A phenylalanine on a helix, flanked by small and aliphatic side chains and lying close to a glutamate and a lysine, marked the binding site on Cmr5, a bacterial protein of the type III-B CRISPR system. Variants of a 120-residue nanobody were compared against this site. All structures and effects on binding were computed, and none was measured.

Target sequence: MQQTMEQRRAAHAWRKAQEGVQQHGKDYVNDAKGLPALIMNSGLMQVMAFLEGKGGRHETLAAHLRDWLHQVQGTPVGFEPFMQHLLKAEPREFQAITAESFAWLRWLRQMAPAVKKGGS

Starting nanobody: EVQLVESGGGLVQPGGSLRLSCAASGFTVSDSGMHWVRQAPGKGLEWIGRITDEGETAYAPSLKSLVTISRDNSKNTLYLQMNSLRAEDTATYYCVRFAFDSSYRITLHWGQGTTVTVSS

Structure prediction before any mutation:
């Protein structure tokens, strides 16, 4: 079975949206909608540290993104090793990880409200 | 104005224990996720752990049996308890705050650090 990268992003985001909305409701939806702007303005590392420090639904959202990045980029799933990886990453790899984060989040921000609506 | 002031560092023998403090002003310590990081001489930053605004803690896997983060909201102070200290724990220790601002930015605050030297 061969899927396009967009199909893979959408499928993963759909599963994580179901998990996130199940666990955190509309708060997950709201956080997913705002996350691309945070990354654009503050960078992936600062955002990961911020979400980790908030815990709860924010940590869930950060872990969902790291799970996707693990599957397609091979980066660590856990917060600390992910951050160490980014600190050592060459600029091209860092840019690729960041770009993939945006590509996945475009699906997540659409999927999370759809899951919430469908799951009432 | 946000300020973070670390204290409690000093010389300690291997196997010893030490508690570091981070006195916060300009914000309430329980309103933000707070992190401890360290930097050994000539090395990069190493994340130790964090406490969420709700009080949940998480630690770097290699340190989780050796450190404890807590806070005292009445003193607006964050603590790092370190046990079974080794020479490799020699570093400057920083508390760090990541805060969200209204323009979808994350603001980073940290203090000047407190130095721990583990030497026999």
């Amino acid at each position: 079975m061969q899927q396009t990268m967009e199909q893979r992003r959408a499928a993963h985001a759909w599963r994580k949206a179901q998990e996130g909305v199940q666990q955190h409701g509309k708060d997950y939806v709201n956080d997913a909608k705002g996350l691309p702007a945070l990354i654009m303005n503050s960078g992936l590392m600062q955002v990961m540290a911020f979400l980790e420090g908030k815990g709860g639904r924010h940590e869930t959202l950060a872990a969902h993104l790291r799970d996707w990045l693990h599957q397609v980029q091979g980066t660590p799933v856990g917060f600390e090793p992910f951050m160490q990886h980014l600190l050592k990453a060459e600029p091209r790899e860092f840019q690729a990880i960041t770009a993939e984060s945006f590509a996945w989040l475009r699906w997540l921000r659409q999927m999370a409200p759809a899951v919430k609506k469908g799951g009432s | 104005e946000v300020q973070l002031v670390e204290s409690g560092g000093g010389l300690v023998q291997p196997g010893g224990s030490l508690r570091l403090s981070c006195a916060a002003s300009g914000f309430t310590v329980s309103d933000s996720g707070m992190h401890w990081v360290r930097q050994a001489p000539g090395k990069g930053l190493e994340w130790i752990g964090r406490i969420t605004d709700e009080g949940e803690t998480a630690y770097a896997p290699s340190l989780k049996s050796l450190v404890t983060i807590s806070r005292d909201n009445s003193k607006n102070t964050l603590y790092l308890q370190m046990n079974s200290l080794r020479a490799e724990d020699t570093a400057t220790y920083y508390c760090v705050r990541f805060a969200f601002d209204s323009s979808y930015r994350i603001t980073l605050h940290w203090g000047q650090g407190t130095t721990v030297t583990v030497s026999s």

Residues were numbered sequentially along each chain, without an antibody numbering scheme, and belong to the binder unless assigned to the target. Each candidate was made from, and compared with, the best design up to that point, called the template.

The candidate with tyrosine in place of Phe98 was dropped, as it was predicted to bind far worse. In CDR3, Phe98 had rested against the target's Gln46, Ala49 and Phe50, whereas the variant could not be placed reliably. The added hydroxyl may have found neither room nor a polar partner in this largely nonpolar patch.

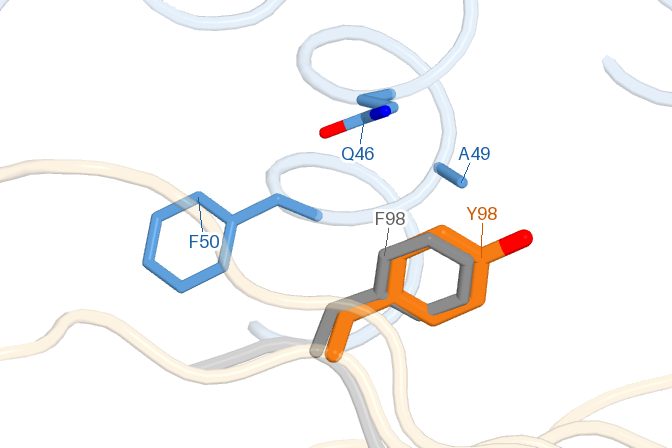
Tyrosine (orange) in place of Phe98 (gray), with target residues Gln46, Ala49 and Phe50 in blue. The close-ups each come from a single predicted structure, whose polar contacts are dashed; the discussion ignores those that don't recur across predictions.

The effect of histidine in place of Arg50 was much weaker predicted binding. This CDR2 arginine had formed salt bridges with the target's Glu52 and Glu59 and a hydrogen bond to the Glu52 backbone. No dependable complex emerged with histidine, which is shorter and mostly uncharged and presumably could not replace those interactions.

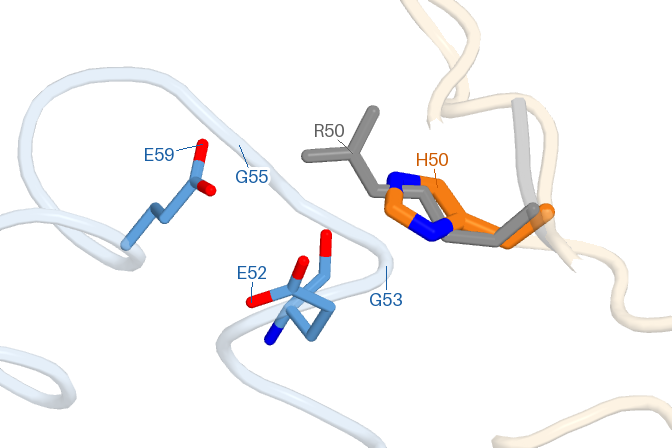
Histidine in place of Arg50, near target Glu52 and Glu59.

The candidate with serine in place of Thr52 and leucine in place of Phe98 showed greatly improved predicted binding and became the template. In CDR2, Thr52 had pressed against the target's Gly53 and Lys54, which the smaller serine only brushed. Leu98 kept the contacts with target Gln46, Ala49 and Phe50, and Leu108 now also met Gln46. Smaller side chains may have eased the fit, but neither substitution was tested alone.

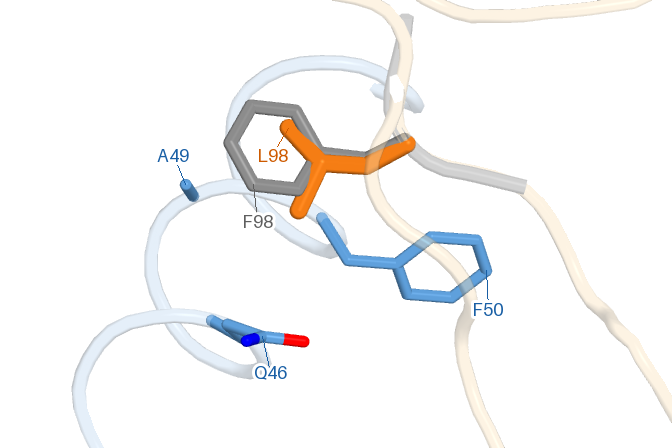
Leucine in place of Phe98, with target Gln46, Ala49 and Phe50.

When the binder was modified with tryptophan in place of Arg50, its predicted affinity fell sharply. The arginine had lain against target Glu52 and Gly53 while pairing with Glu52 and Glu59. The variant had no credible binding mode, consistent with a bulky neutral ring being a poor partner for acidic residues.

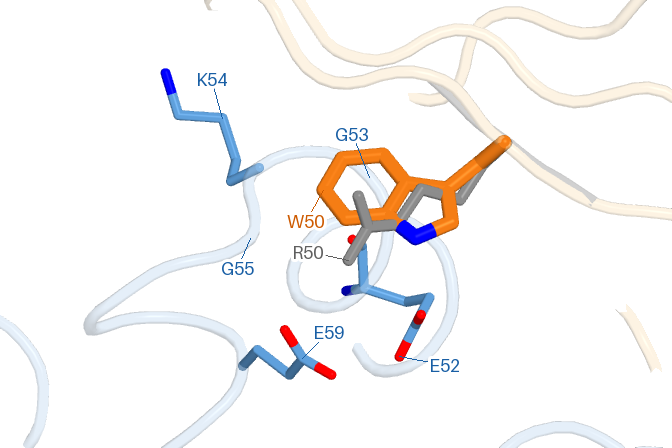
Tryptophan in place of Arg50, overlaid on the template's pose near target Glu52, Gly53 and Glu59.

A candidate combining tyrosine in place of Arg50 with glutamate in place of Ala99 was discarded for far poorer computed binding. Its position on the target was uncertain. It removed the positive charge facing the target's glutamates and added a negative one in CDR3, where Ala99 had grazed target Phe50. Either change could have been responsible.

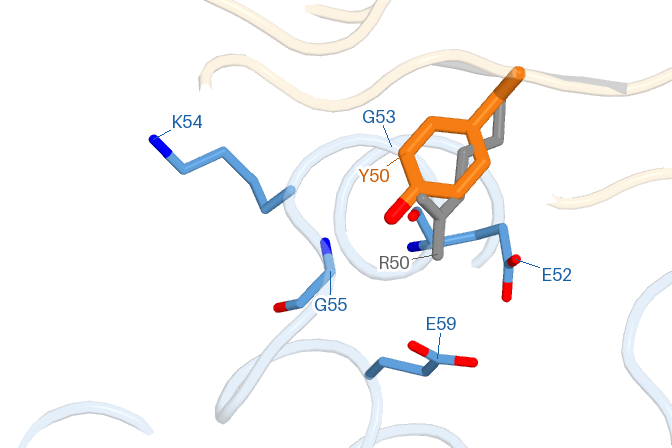
Tyrosine in place of Arg50, overlaid on the template's pose near target Glu52 and Glu59.

With aspartate in place of Glu56 and valine in place of Leu98, binding was expected to become much weaker. Glu56 in CDR2 had only skimmed target Gly56, while Leu98 had been seated against target Gln46, Ala49 and Phe50. The short, β-branched valine may have failed to reach that patch, although no trustworthy complex was available to show this.

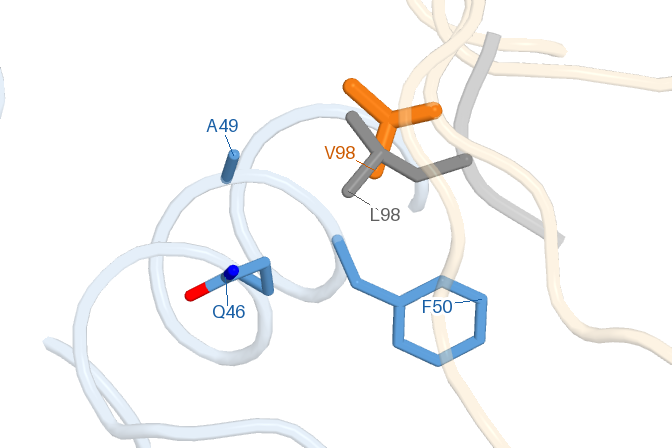
Valine in place of Leu98, with target Gln46, Ala49 and Phe50.

The candidate with tyrosine in place of Asp53 showed greatly reduced predicted binding. Asp53 in CDR2 had formed a salt bridge with target Lys54. Tyrosine still touched that lysine and gained a backbone-to-backbone hydrogen bond with target Gly53, but Arg50 lost contact with that glycine and Leu108 with target Gln46. The new interactions apparently did not make up for the lost charge pair and packing.

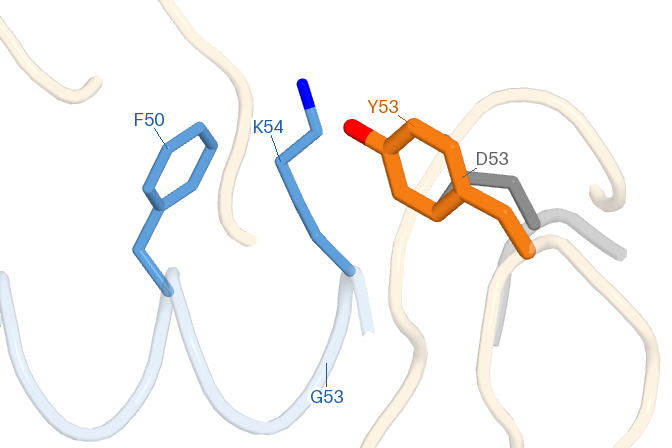
Tyrosine in place of Asp53, with target Phe50, Gly53 and Lys54.

Introducing asparagine in place of His35 and tyrosine in place of Ser52 lowered the modelled affinity steeply. His35 in CDR1 had hydrogen-bonded to the backbone of target Ala49, and Ser52 had sat lightly beside target Gly53 to Gly55. The variant found no well-defined orientation. Asparagine may have been too short for the bond, or tyrosine too large for the space at the helix end.

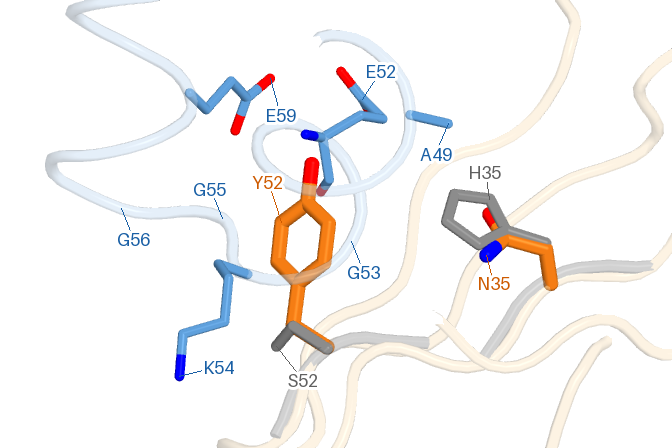
Tyrosine in place of Ser52 and asparagine in place of His35, overlaid on the template's pose near target Ala49, Glu52 and Gly53.

The candidate with tyrosine in place of Ser103 was set aside because it was predicted to bind worse. This CDR3 position made only glancing contact, with target Leu38 as serine and with target Asn41 as tyrosine. The contacts did not explain the loss.

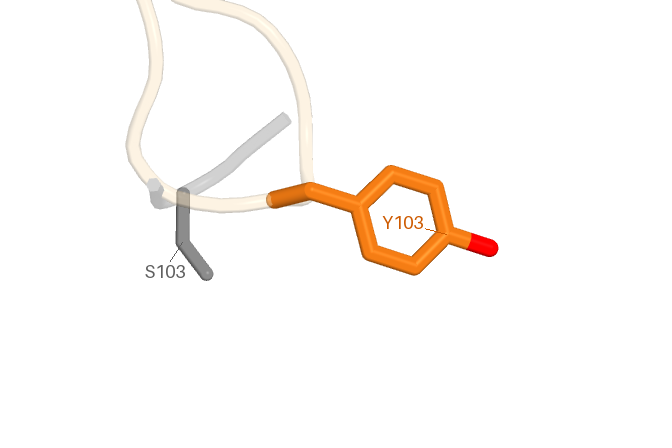
Tyrosine in place of Ser103, with the template overlaid on the candidate's pose and no target residue near enough to draw.

The effect of proline in place of Asp53 together with phenylalanine in place of Leu98 was that computed binding became much weaker. Proline stayed against target Lys54 but could not form the salt bridge. Phenylalanine met the same target residues as leucine, and Arg105 gained contact with target Asn41. The missing charge and the greater bulk at position 98 could both have contributed.

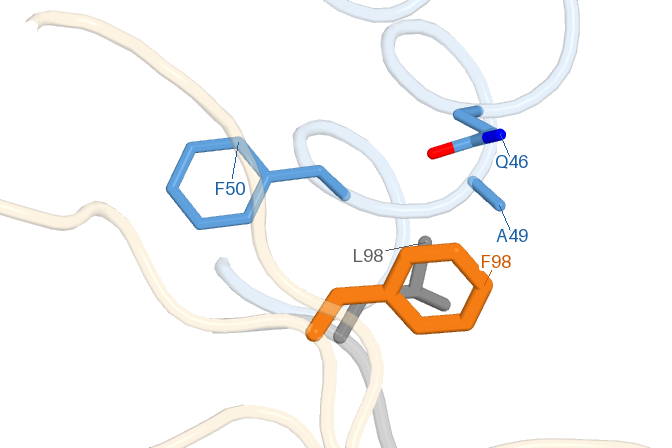
Phenylalanine in place of Leu98, with target Gln46, Ala49 and Phe50.

The candidate with proline in place of Asp53 and valine in place of Ile106 showed a large reduction in computed binding. Ile106 in CDR3 had nestled among the target's Leu38, Ser42, Val47 and Phe50, with its backbone hydrogen-bonded to Ser42. The variant could not be modelled convincingly on the target. Shortening this side chain may have compounded the loss of the Asp53 salt bridge.

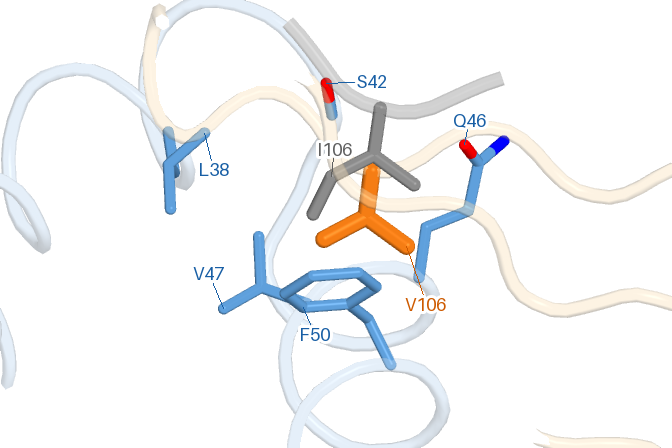
Valine in place of Ile106, overlaid on the template's pose among target Leu38, Ser42, Val47 and Phe50.

With leucine in place of Phe100, predicted affinity rose, and this candidate became the template. The CDR3 phenylalanine had contacted target Leu38 and Phe50, whereas leucine kept only Phe50. Tyr104 meanwhile settled against target Gly34 and Leu38 and gained a hydrogen bond to the Gly34 backbone. Removing the ring probably made room for the tyrosine to approach that helix.

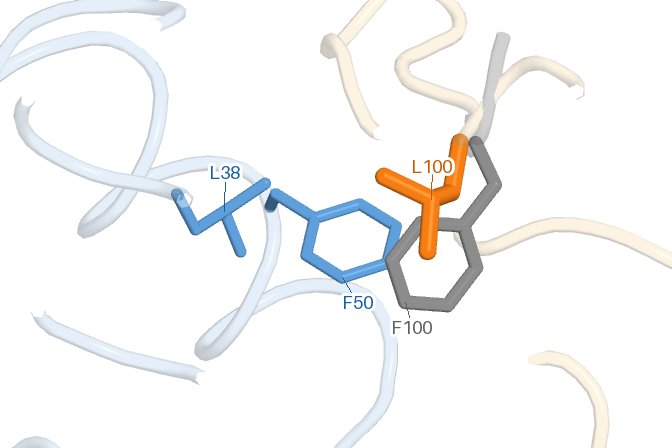
Leucine in place of Phe100, with target Leu38 and Phe50.

Aspartate in place of Glu56 brought no clear gain or loss in predicted binding and was not retained. A marginal contact with target Gly56 disappeared while the charge was preserved. This tolerance suggested that valine at position 98 had caused the loss when the two were paired, although the template had since changed.

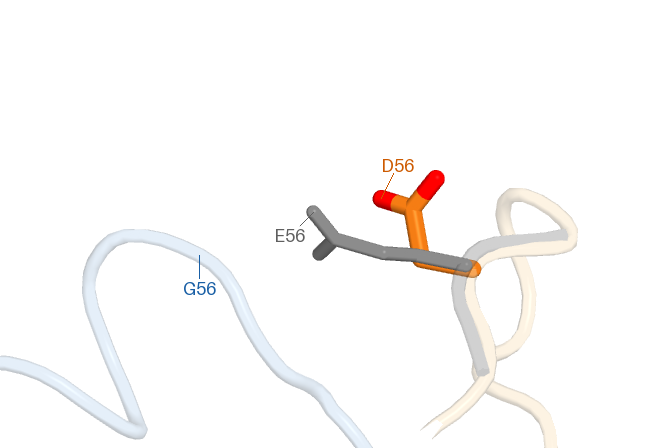
Aspartate in place of Glu56, near target Gly56.

The effect of threonine in place of both Arg50 and Ser52 was far weaker modelled binding. Thr50 still touched target Glu52, but without the salt bridge or the hydrogen bond to its backbone. Thr52 leaned on target Gly53 and Lys54, the binder shifted, and framework Trp47 reached target Met83. The result fitted a need for arginine at position 50, without isolating it.

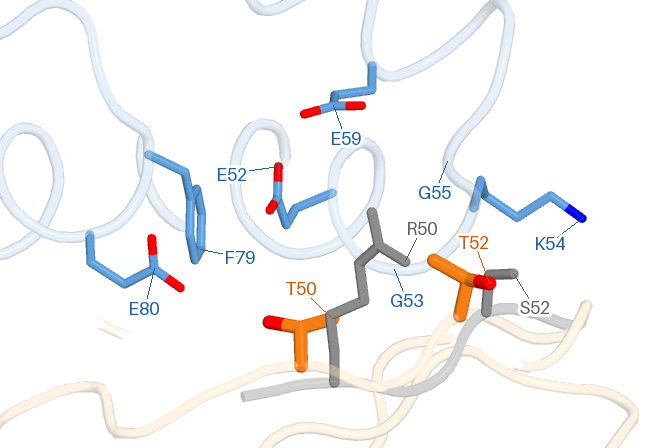
Threonine in place of Arg50 and Ser52, with target Glu52, Gly53, Lys54 and Glu59.

The candidate with methionine in place of Leu98 showed essentially unchanged modelled binding, so leucine stayed. Methionine covered the same target residues, Gln46, Ala49 and Phe50, and Trp47 picked up a contact with target Glu52. A flexible nonpolar chain of about leucine's size appeared to serve equally well.

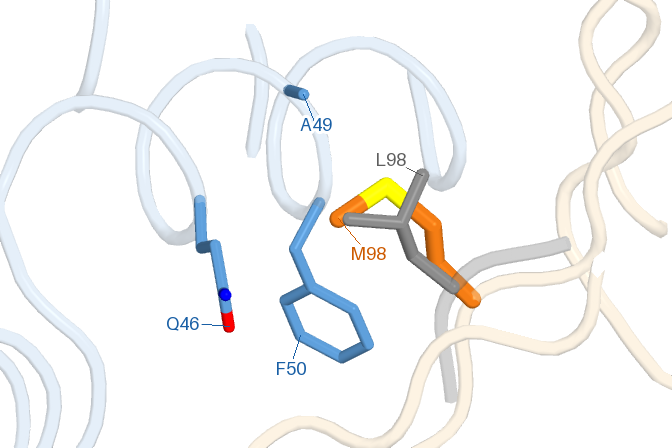
Methionine in place of Leu98, with target Gln46, Ala49 and Phe50.

When the binder received tryptophan in place of His35 and valine in place of Tyr104, its computed affinity dropped sharply. His35 had hydrogen-bonded to the backbone of target Ala49, and Tyr104 to that of target Gly34 while lying across Ala37 and Leu38. No reliable arrangement was found for the variant. Valine lacks the tyrosine's reach and hydroxyl, and tryptophan may have crowded the interface.

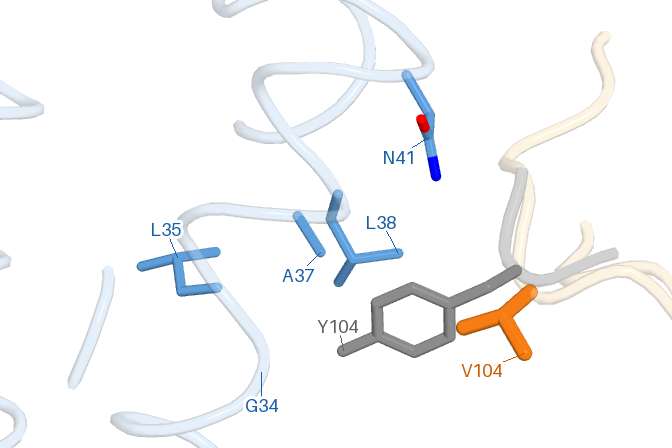
Valine in place of Tyr104, with target Gly34, Ala37, Leu38 and Asn41.

The candidate with glycine in place of Leu108 was predicted to bind about as well as the template and was not carried forward. This CDR3 leucine had only just reached target Gln46. Glycine made no lasting contact, and Leu98 also lost touch with that glutamine, suggesting that these contacts contributed little.

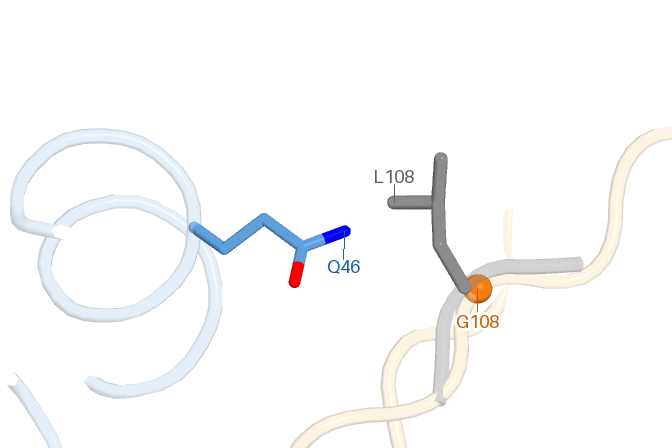
Glycine in place of Leu108, near target Gln46.

Arginine in place of Gly33, combined with serine in place of Arg105, was expected to weaken binding greatly. Gly33 in CDR1 had lain just within reach of target Gly53, and Arg105 in CDR3 had rested on target Asn41. The variant's placement was unresolved. A long side chain may not have fitted at position 33, but its effect could not be separated from the shortening at 105.

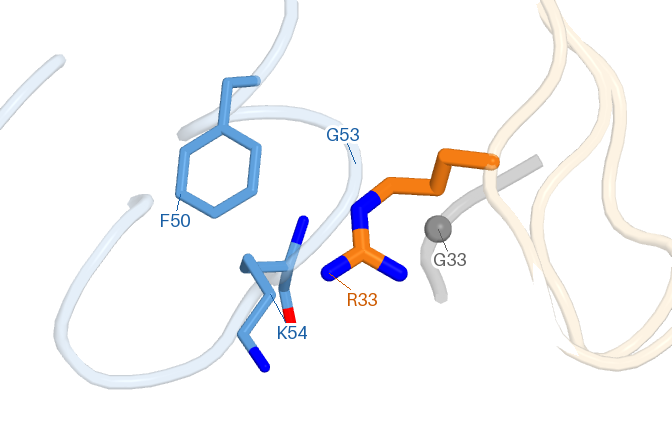
Arginine in place of Gly33, with target Phe50, Gly53 and Lys54.

The candidate with asparagine in place of Leu100 and glycine in place of Tyr104 showed reduced predicted binding. Asparagine still met target Phe50, but glycine lost the tyrosine's hydrogen bonds and scarcely reached target Leu38 and Asn41. Arg105 gained a hydrogen bond to the backbone of target Asn41, while Ile106 parted from target Gln46. The missing ring and a polar group beside the target's phenylalanine were both plausible causes.

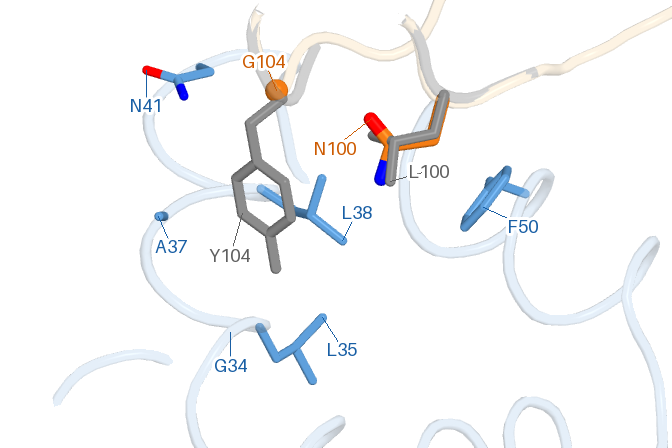
Glycine in place of Tyr104 and asparagine in place of Leu100, with target Gly34, Leu38, Asn41 and Phe50.

The best design overall carried serine in place of Thr52 and leucine in place of both Phe98 and Phe100. It was predicted to bind far better than the starting nanobody, and its interface was modelled with confidence.

Final nanobody: EVQLVESGGGLVQPGGSLRLSCAASGFTVSDSGMHWVRQAPGKGLEWIGRISDEGETAYAPSLKSLVTISRDNSKNTLYLQMNSLRAEDTATYYCVRLALDSSYRITLHWGQGTTVTVSS

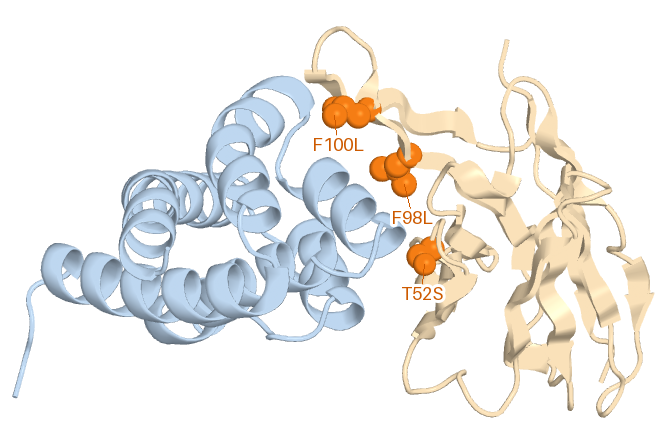
The whole final complex, with the target in pale blue, the binder in pale orange, and binder Ser52, Leu98 and Leu100 as orange spheres.

Taken together, the predictions favored a binder that surrounded the target's Phe50 with medium-sized nonpolar side chains: leucine or methionine at 98, leucine at 100 and isoleucine at 106. Beside these, they favored tyrosine at 104, lying along the target helix from Gly34 to Asn41. In CDR2 they favored complementary charges, with Arg50 facing target Glu52 and Asp53 facing target Lys54. His35 bonded to the backbone of target Ala49, and the framework extended the interface through Trp47 against target Phe79 and Glu80 and a backbone hydrogen bond from Leu45 to target Gln84.

The changes to avoid, on these predictions, were replacing Arg50 or Asp53, placing tyrosine at 98 or 103, and probably shortening 98 to valine. Bulky residues at 33, 35 and 52 and smaller ones at 104 and 106 also fared poorly, though only ever alongside another substitution. Positions 56 and 108, at the edge of the interface, accepted the shorter side chains tried with little predicted effect.